# Side-chain changes in a nanobody designed against a Pam3 gp18 domain protein

The target was a cyanophage baseplate Pam3 plug gp18 domain-containing protein from Alphaproteobacteria.

Target sequence: MIEIPVIDAPDQELSVVLSDRRCTFRLRYNQTSDRWAFDLALDDQPVLCGRRIVVGRDLFEGLGLGLGILFALGGDDPGRDAFTTGSVRLYHAGLADVAVLSP

Starting nanobody, numbered sequentially along the chain: QVQLQESGGGLVQAGGSLRLSCAASGRLFILFDMGWYRQAPGKERELVATISPLGNTNYADSVRGRFTIARDNAKNTVYLQMNSLNPEDTAVYYCNARLDVESTGRVYDYWGQGTQVTVSS

Modelled complex:
Amino acid sequence: MIEIPVIDAPDQELSVVLSDRRCTFRLRYNQTSDRWAFDLALDDQPVLCGRRIVVGRDLFEGLGLGLGILFALGGDDPGRDAFTTGSVRLYHAGLADVAVLSP
Amino acid sequence: QVQLQESGGGLVQAGGSLRLSCAASGRLFILFDMGWYRQAPGKERELVATISPLGNTNYADSVRGRFTIARDNAKNTVYLQMNSLNPEDTAVYYCNARLDVESTGRVYDYWGQGTQVTVSS
């Protein structure tokens, strides 16, 4: 599994290959909620808009994309500086990391 | 947040059996090493048993052959079957979930609130 690098910018975009698919994330900080959300495009096709980043949940839940598990770990849901300070970190577990695929 | 809830504790006579359960919140359960720890009054918390995502188990010497850890990934639940209980097994039993992200060197530990097990003579 890998860490997804979030930089110190309130609106950012990054592309990464996950499970042989090109994934484009747009991460945006919402000052009113003091929380982050992301959009996802898969092979340049939008598949998700504005999903809030919360800790301890599968952030790909319900999409049926076969991309493994995207998740955040930390003490609380991430505020503005959480990724920069490392109090929250964003991770991806690939299909080889998931126990369901490797009994 | 990763949350763990233990159940199945109680009072049992020596030689008896008890099964503890620990329900984990969310799908992340399948990524975690799961374990049971216990703490008797005035003692340090000690390892009882662990089970990896792939089902590899480890037991403390004091419980080997009497206790069995198992996990049900479909139900996000880990179990501790405790047989041949004796008064020395009296403790608060805690569920643990541990993730070691080797690529970053970070370790995440989550704990339940505990369930009391009391073994009377």
């Amino acid at each position: 599994m890998i860490e997804i690098p979030v930089i110190d910018a309130p609106d950012q975009e990054l592309s990464v290959v996950l499970s042989d698919r090109r994934c484009t994330f747009r991460l945006r900080y919402n000052q009113t909620s003091d929380r982050w959300a992301f959009d996802l495009a898969l092979d340049d096709q939008p598949v998700l808009c504005g999903r809030r980043i919360v800790v301890g949940r599968d952030l790909f839940e319900g999409l049926g994309l076969g991309l493994g598990i995207l998740f955040a770990l930390g003490g609380d849901d991430p505020g503005r500086d959480a990724f920069t300070t490392g109090s929250v970190r964003l991770y991806h577990a690939g299909l080889a990391d998931v126990a369901v695929l490797s009994p | 947040q990763v949350q763990l809830q233990e159940s199945g504790g109680g009072l049992v006579q020596a030689g008896g059996s008890l099964r503890l359960s620990c329900a984990a919140s969310g799908r992340l359960f399948i990524l975690f090493d799961m374990g049971w720890y216990r703490q008797a009054p005035g003692k340090e918390r000690e390892l009882v048993a662990t089970i990896s995502p792939l089902g590899n188990t480890n037991y403390a010497d004091s419980v080997r052959g009497r206790f069995t850890i198992a996990r049900d990934n479909a139900k996000n639940t880990v179990y501790l079957q405790m047989n041949s209980l004796n008064p020395e097994d009296t403790a608060v039993y805690y569920c643990n979930a541990r993730l070691d992200v080797e690529s970053t060197g970070r370790v995440y530990d989550y704990w339940g609130q505990g369930t009391q097990v009391t073994v009377s003579s």

All structures and changes in binding described here were predicted by computation, and none was measured.

## The CDR loops and the target's strands

In the T104→S mutant, predicted recognition of the target was about equal to that of the starting design. In the binder's CDR3, T104 had rested against target E3, whereas the smaller serine touched target Y91 and formed a hydrogen bond with it. One contact seemed simply to replace another, and the starting design remained the current lead.

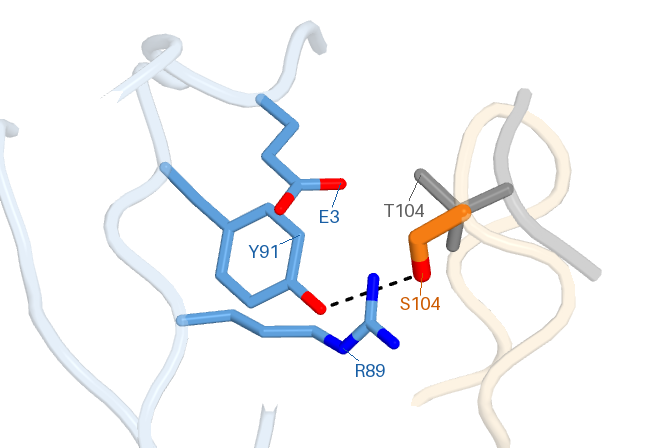
The binder's T104→S change beside target E3, R89 and Y91, with the old side chain in gray, the new one in orange and target residues in blue. The close-ups each come from a single predicted structure, whose polar contacts are dashed; some don't hold up in repeat predictions, and the text doesn't count them.

L28→V in CDR1 together with L54→Y in CDR2 was predicted to enhance affinity over the current lead. V28 kept the leucine's contacts with target G56 and F71, added L73, and made a backbone hydrogen bond with G56. L54 had lacked a steady partner, but the larger tyrosine lay against target V100 and L101. Nearby, binder P53 gained a backbone hydrogen bond with target S102. Better packing at either site may have outweighed a few losses elsewhere. Both changes were carried forward.

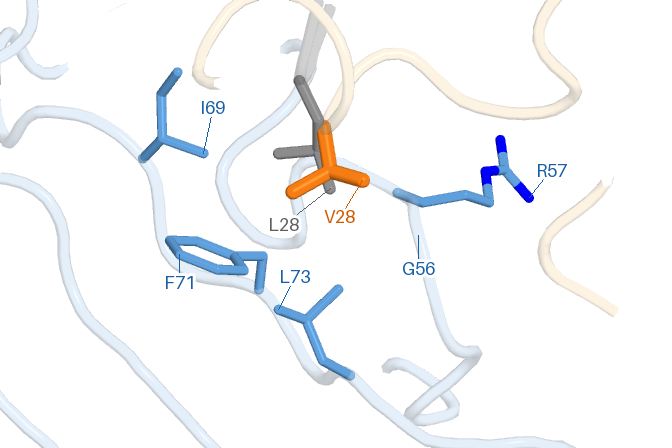
The binder's L28→V change among target G56, I69, F71 and L73.

With L31→D in CDR1 and Y110→H in CDR3, predicted affinity sank far below that of the current lead, and no reliable bound structure emerged. L31 had nestled among target I69, F71, A93 and L101, while Y110 only grazed target L73 and G74. Burying a carboxylate among nonpolar groups is costly, which made the aspartate the likelier cause, although it was not tested alone.

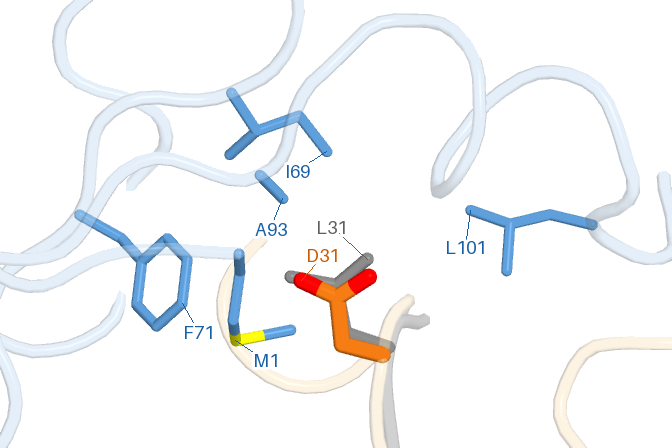
The binder's L31→D change, laid onto the earlier design's pose, with target I69, F71, A93 and L101.

The G26→K mutant looked like a better binder than the current lead in the prediction. This CDR1 glycine had hardly reached target G56, but the lysine packed against it. Binder framework residue N73 also gained a backbone hydrogen bond with target P103. No salt bridge appeared, so the benefit may have come from added packing or a subtly different loop shape. K26 was carried forward.

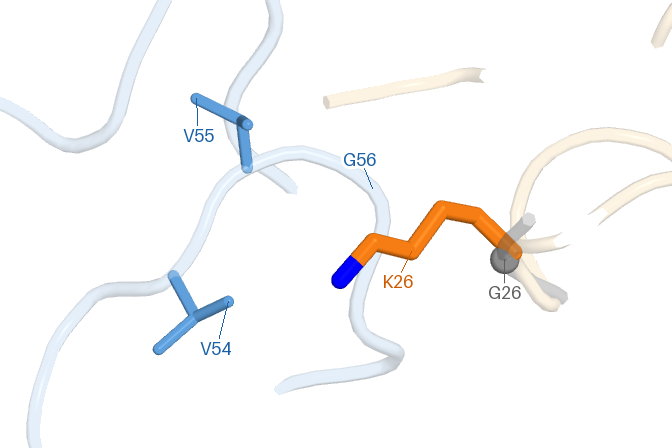
The binder's G26→K change next to target V54, V55 and G56.

With L31→F and S103→A in place, the binder was predicted to underperform the current lead. The phenylalanine retained all the leucine's partners and also reached target M1 and V98. However, binder I30 lost target I69, and binder L99 lost M1 and F71, suggesting that the ring crowded out its neighbors. In CDR3, alanine could not make the serine's hydrogen bond to the backbone of target M1. Either effect could have mattered, and extra contacts at one residue did not make a better interface.

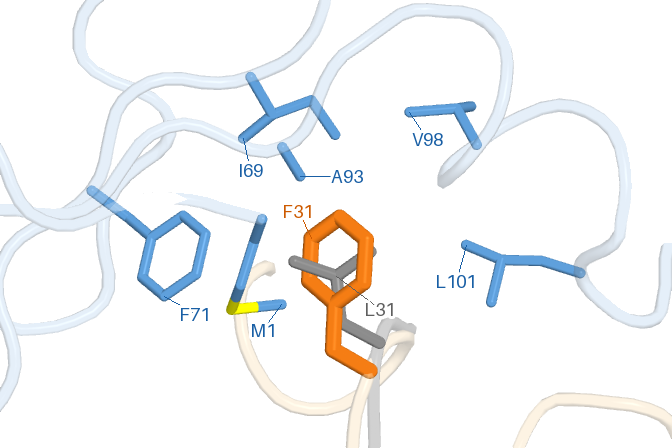
The binder's L31→F change among target M1, I69, F71, A93, V98 and L101.

## The surface around target F71 and L73

For Y54→R combined with Y108→M, predicted binding was sharply down against the current lead. R54 still touched target V100 but gave up L101. In CDR3, Y108 had packed against target L73 and Y91 and hydrogen-bonded to Y91, whereas methionine kept only L73. Binder R71 and N73 also lost their contacts with target S102 and P103. Losing both the ring and the hydroxyl at 108 was a plausible cause, though the two changes could not be separated.

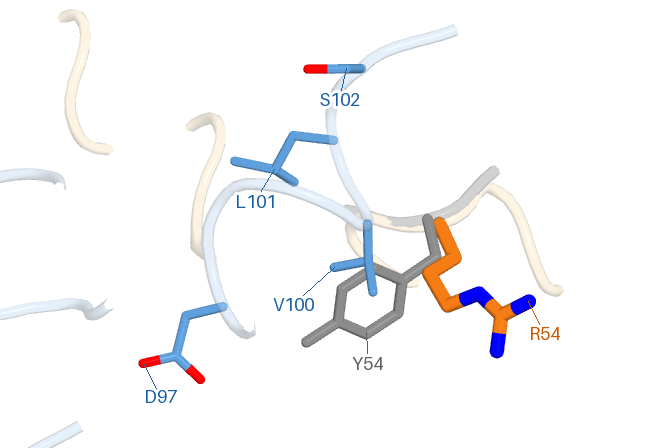
The binder's Y54→R change near target D97, V100, L101 and S102.

In the L31→Y mutant, modelled recognition of the target was far poorer than in the current lead. Of the leucine's partners, tyrosine kept only target I69. Binder I30 lost target I69 and L101, and the backbone hydrogen bond between binder P53 and target S102 disappeared. This single change showed how sensitive position 31 was. A bulky ring with a polar tip apparently could not settle into the nonpolar site that leucine filled.

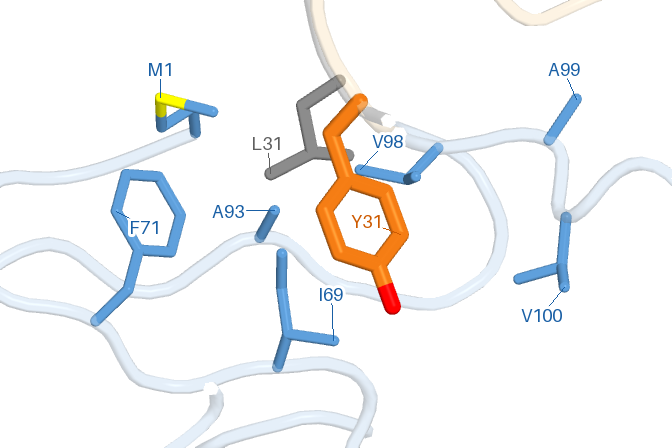
The binder's L31→Y change with target M1, I69, F71, A93 and V98.

F32→Y with S103→T was predicted to reduce affinity greatly compared with the current lead. In CDR1, F32 had packed against target L73, which the tyrosine only brushed. Threonine preserved the hydrogen bond to the backbone of target M1. New contacts with target D97 and E3 appeared, but binder V28 lost L73 and binder L31 lost L101. Since position 103 kept its role, the added hydroxyl at 32 seemed the likelier source of disruption.

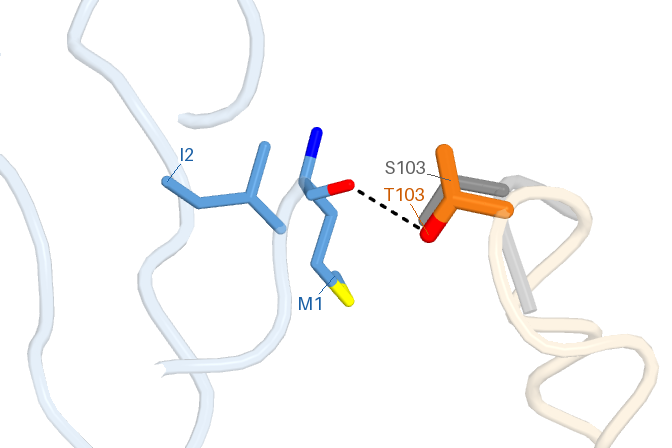
The binder's S103→T change beside target M1 and I2.

When F32→Y was paired with T104→I, predicted affinity fell far below that of the current lead. No trustworthy pose was found, so the new contacts could not be read. T104 had made only glancing contact with target E3 and Y91, while F32 had leaned on target L73. A second large drop with Y32 strengthened the suspicion against it, although isoleucine may also have suited the surroundings of E3 poorly.

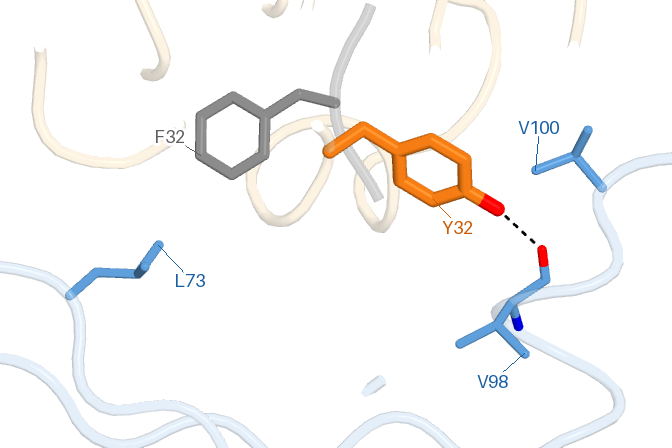
The binder's F32→Y change with target L73, V98 and V100.

The mutant carrying L99→Y and Y110→F, both in CDR3, looked like a much worse binder than the current lead, and its predicted placement was too uncertain to interpret. L99 had packed against target M1 and F71, whereas Y110 sat at the fringe near target L73 and G74. Forcing a larger, more polar residue into the leucine's place seemed more disruptive than removing a peripheral hydroxyl, but that remained an inference.

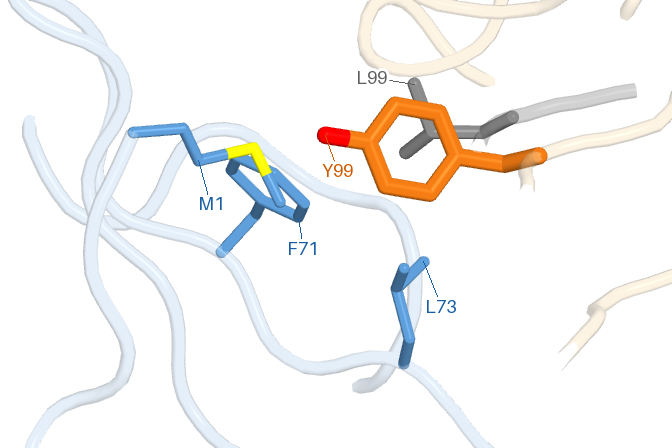
The binder's L99→Y change near target M1, F71 and L73.

With K26→L and L31→A in place, the binder was predicted to underperform the current lead by a wide margin. L26 still packed against target G56, but the alanine reached only target F71, abandoning I69, A93 and L101. The binder shifted on the target and lost backbone hydrogen bonds with G56 and S102. Alanine probably left the site underfilled, which fitted the idea that position 31 needed the right size as well as nonpolar character.

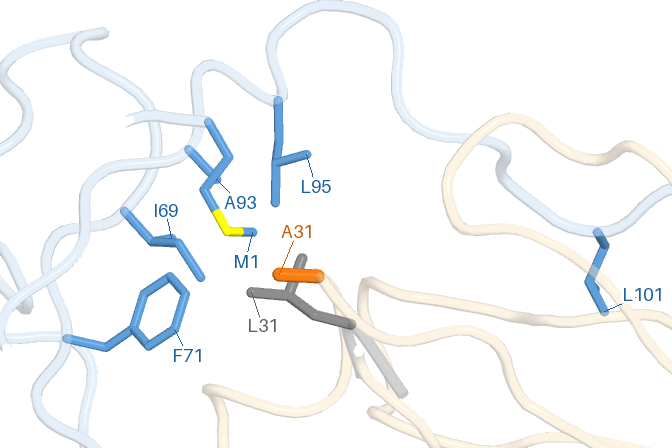
The binder's L31→A change among target I69, F71, A93 and L101.

For I30→V with Y110→V, computed binding was down against the current lead. In CDR1, I30 had spanned target I69 and L101, but valine, one carbon shorter, reached only L101. V110 lost the tyrosine's light touch on the target. Binder L31 also lost target L101, and binder N73 lost its backbone bond with target P103. Trimming the two side chains appeared to loosen the surrounding interface.

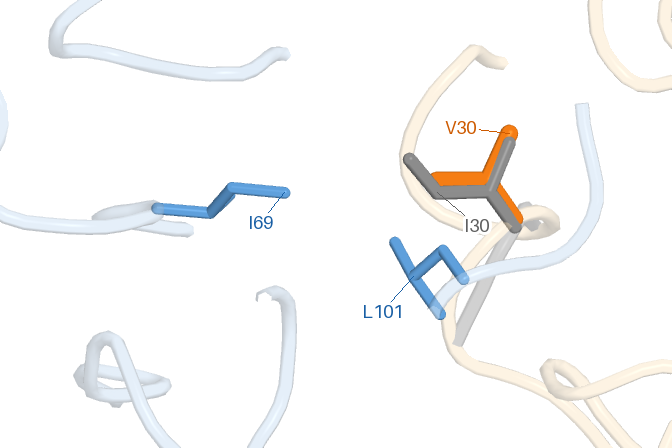
The binder's I30→V change beside target I69 and L101.

## CDR2 and the target's C-terminal stretch

In the mutant combining P53→L and Y54→R, predicted recognition of the target was improved over the current lead. L53 kept one of the proline's hydrogen bonds to target S102, the one between backbones, and added packing against target L101. R54 again touched V100 without reaching L101, so the leucine in effect took over a contact from its neighbor. That handover may have helped, though neither change was isolated. Arginine at 54 was evidently acceptable in this setting, with Y108 intact. Both changes were carried forward.

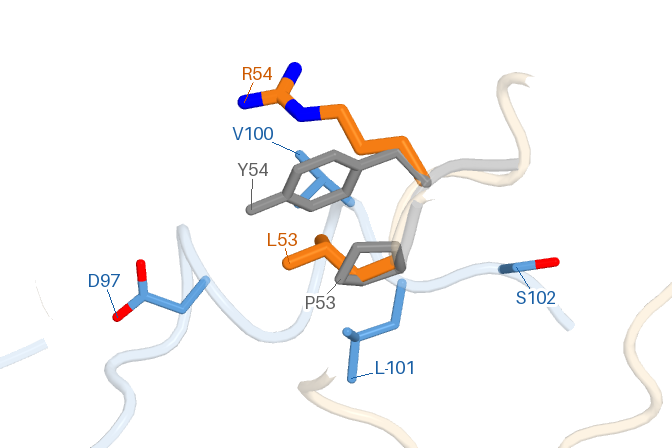
The binder's P53→L and Y54→R changes beside target D97, V100, L101 and S102.

I30→M with L53→Q was predicted to reduce affinity substantially compared with the current lead. Methionine lost the isoleucine's packing on target L101 and only skimmed target I69. Glutamine found a hydrogen bond to the backbone of target D97, but surrendered both L101 and the backbone bond with S102. Binder R71 and N73 lost target S102 too. One new polar bond apparently could not replace the nonpolar contacts around L101.

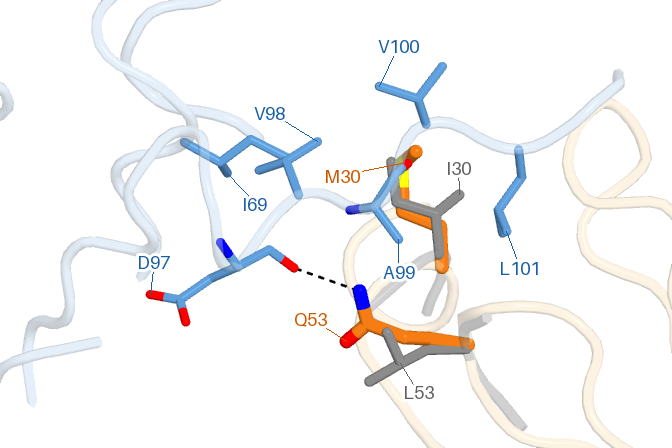
The binder's L53→Q and I30→M changes near target I69, D97, V100 and L101.

With R54→Y and Y108→F, predicted affinity dropped far below that of the current lead. Tyrosine at 54 touched target V100, just as arginine had. F108 retained the packing against target L73 and Y91 but, lacking a hydroxyl, lost the hydrogen bond to Y91. Binder R106 also lost its salt bridge with target E3. Because an earlier lead had carried Y54, the missing hydroxyl was the stronger suspect, although tyrosine might have fitted differently beside L53.

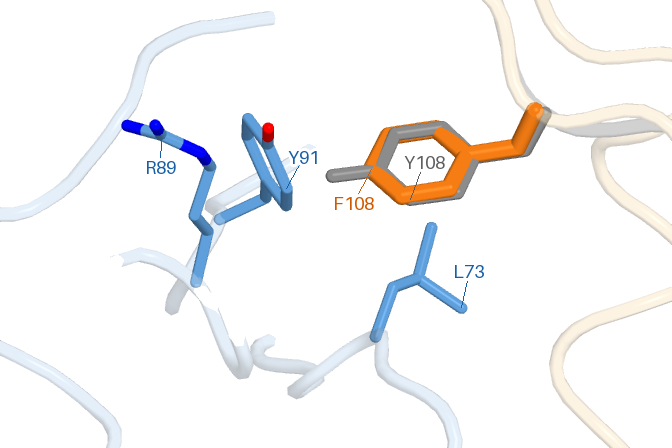
The binder's Y108→F change with target L73, R89 and Y91.

In the prediction, the R54→M mutant looked like neither a better nor a worse binder than the current lead. Methionine packed against target V100 much as arginine did. This suggested that the positive charge mattered little and that a long, uncharged side chain could do the same job. The current lead kept R54.

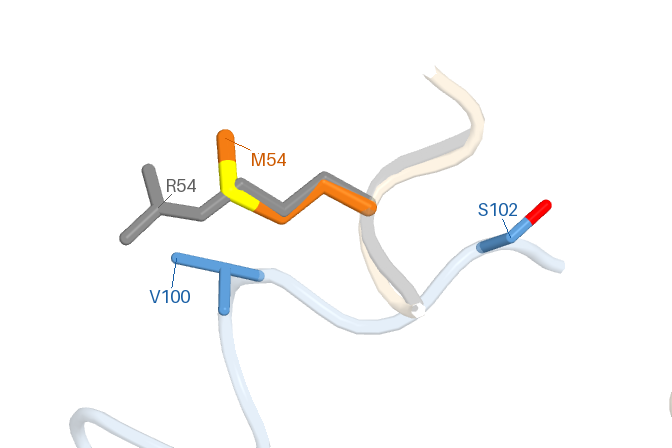
The binder's R54→M change beside target V100 and S102.

With F32→L and R54→L in place, the binder was predicted to fall far short of the current lead, and no dependable complex was obtained. The changes removed the aromatic ring that had met target L73 and shortened the side chain that had met target V100. Leucine at 54 had lacked steady contact in the starting design but had still allowed a bound pose. The loss of F32 may therefore have contributed, though no contacts were available to confirm it.

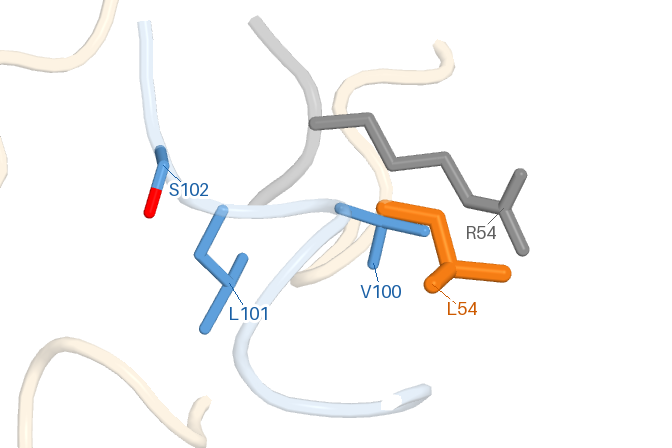
The binder's R54→L change near target V100, L101 and S102.

For I30→G together with L53→G, predicted binding was steeply down against the current lead. Both original side chains had packed against target L101. G30 scarcely touched it, and G53 retained only the backbone hydrogen bond with target S102. That bond alone did not seem sufficient once the nonpolar cover was gone, and two glycines may also have made the loops more flexible.

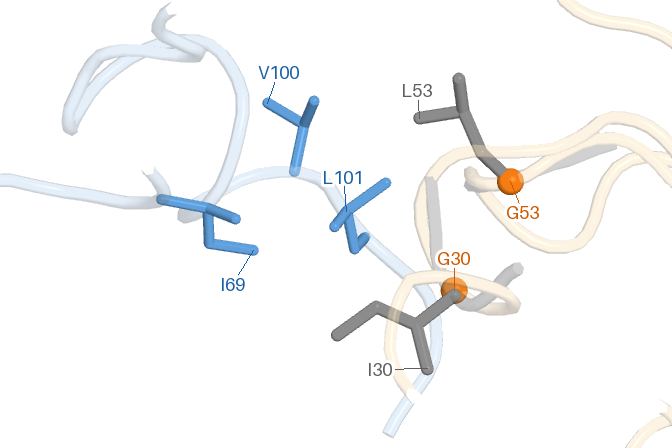
The binder's L53→G and I30→G changes with target I69, V100 and L101.

## The interface as a whole

The best design overall carried G26→K, L28→V, P53→L and L54→R. It was predicted to bind far better than the starting nanobody, with a confidently modelled interface.

Final sequence: QVQLQESGGGLVQAGGSLRLSCAASKRVFILFDMGWYRQAPGKERELVATISLRGNTNYADSVRGRFTIARDNAKNTVYLQMNSLNPEDTAVYYCNARLDVESTGRVYDYWGQGTQVTVSS

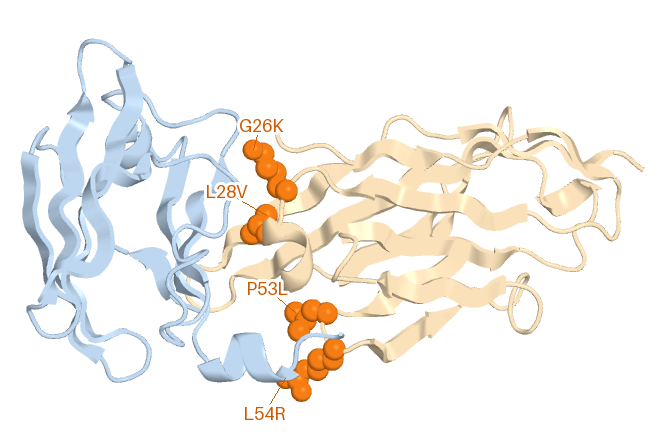
The whole final complex, with the target in pale blue, the binder in pale orange and the side chains that differ from the start as orange spheres.

The predictions favored closely fitted nonpolar side chains over target I69, F71, L73, A93 and L101. Binder L31 was central, and every mutant that replaced it fared worse. Around it, the favored residues were V28 against target F71 and L73, F32 against L73, L99 against M1 and F71, and I30 and L53 against L101. Position 54 was more permissive, with arginine and methionine serving about equally against target V100.

Polar contacts bordered this patch. Binder K26, R27 and V28 hydrogen-bonded to the backbone at target V55 and G56, while binder L53 and N73 held target S102 and P103. In CDR3, the predictions favored a hydroxyl at 103 for the backbone of target M1, tyrosine at 108 for target Y91, and keeping the salt bridge from R106 to target E3.

The changes to avoid were bulky, charged or very small residues at binder position 31, shorter or polar replacements for the side chains covering target L101, tyrosine at 32 or 99, and loss of the hydroxyl at 108. Apart from tyrosine at 31, these warnings came from paired changes and were correspondingly less certain.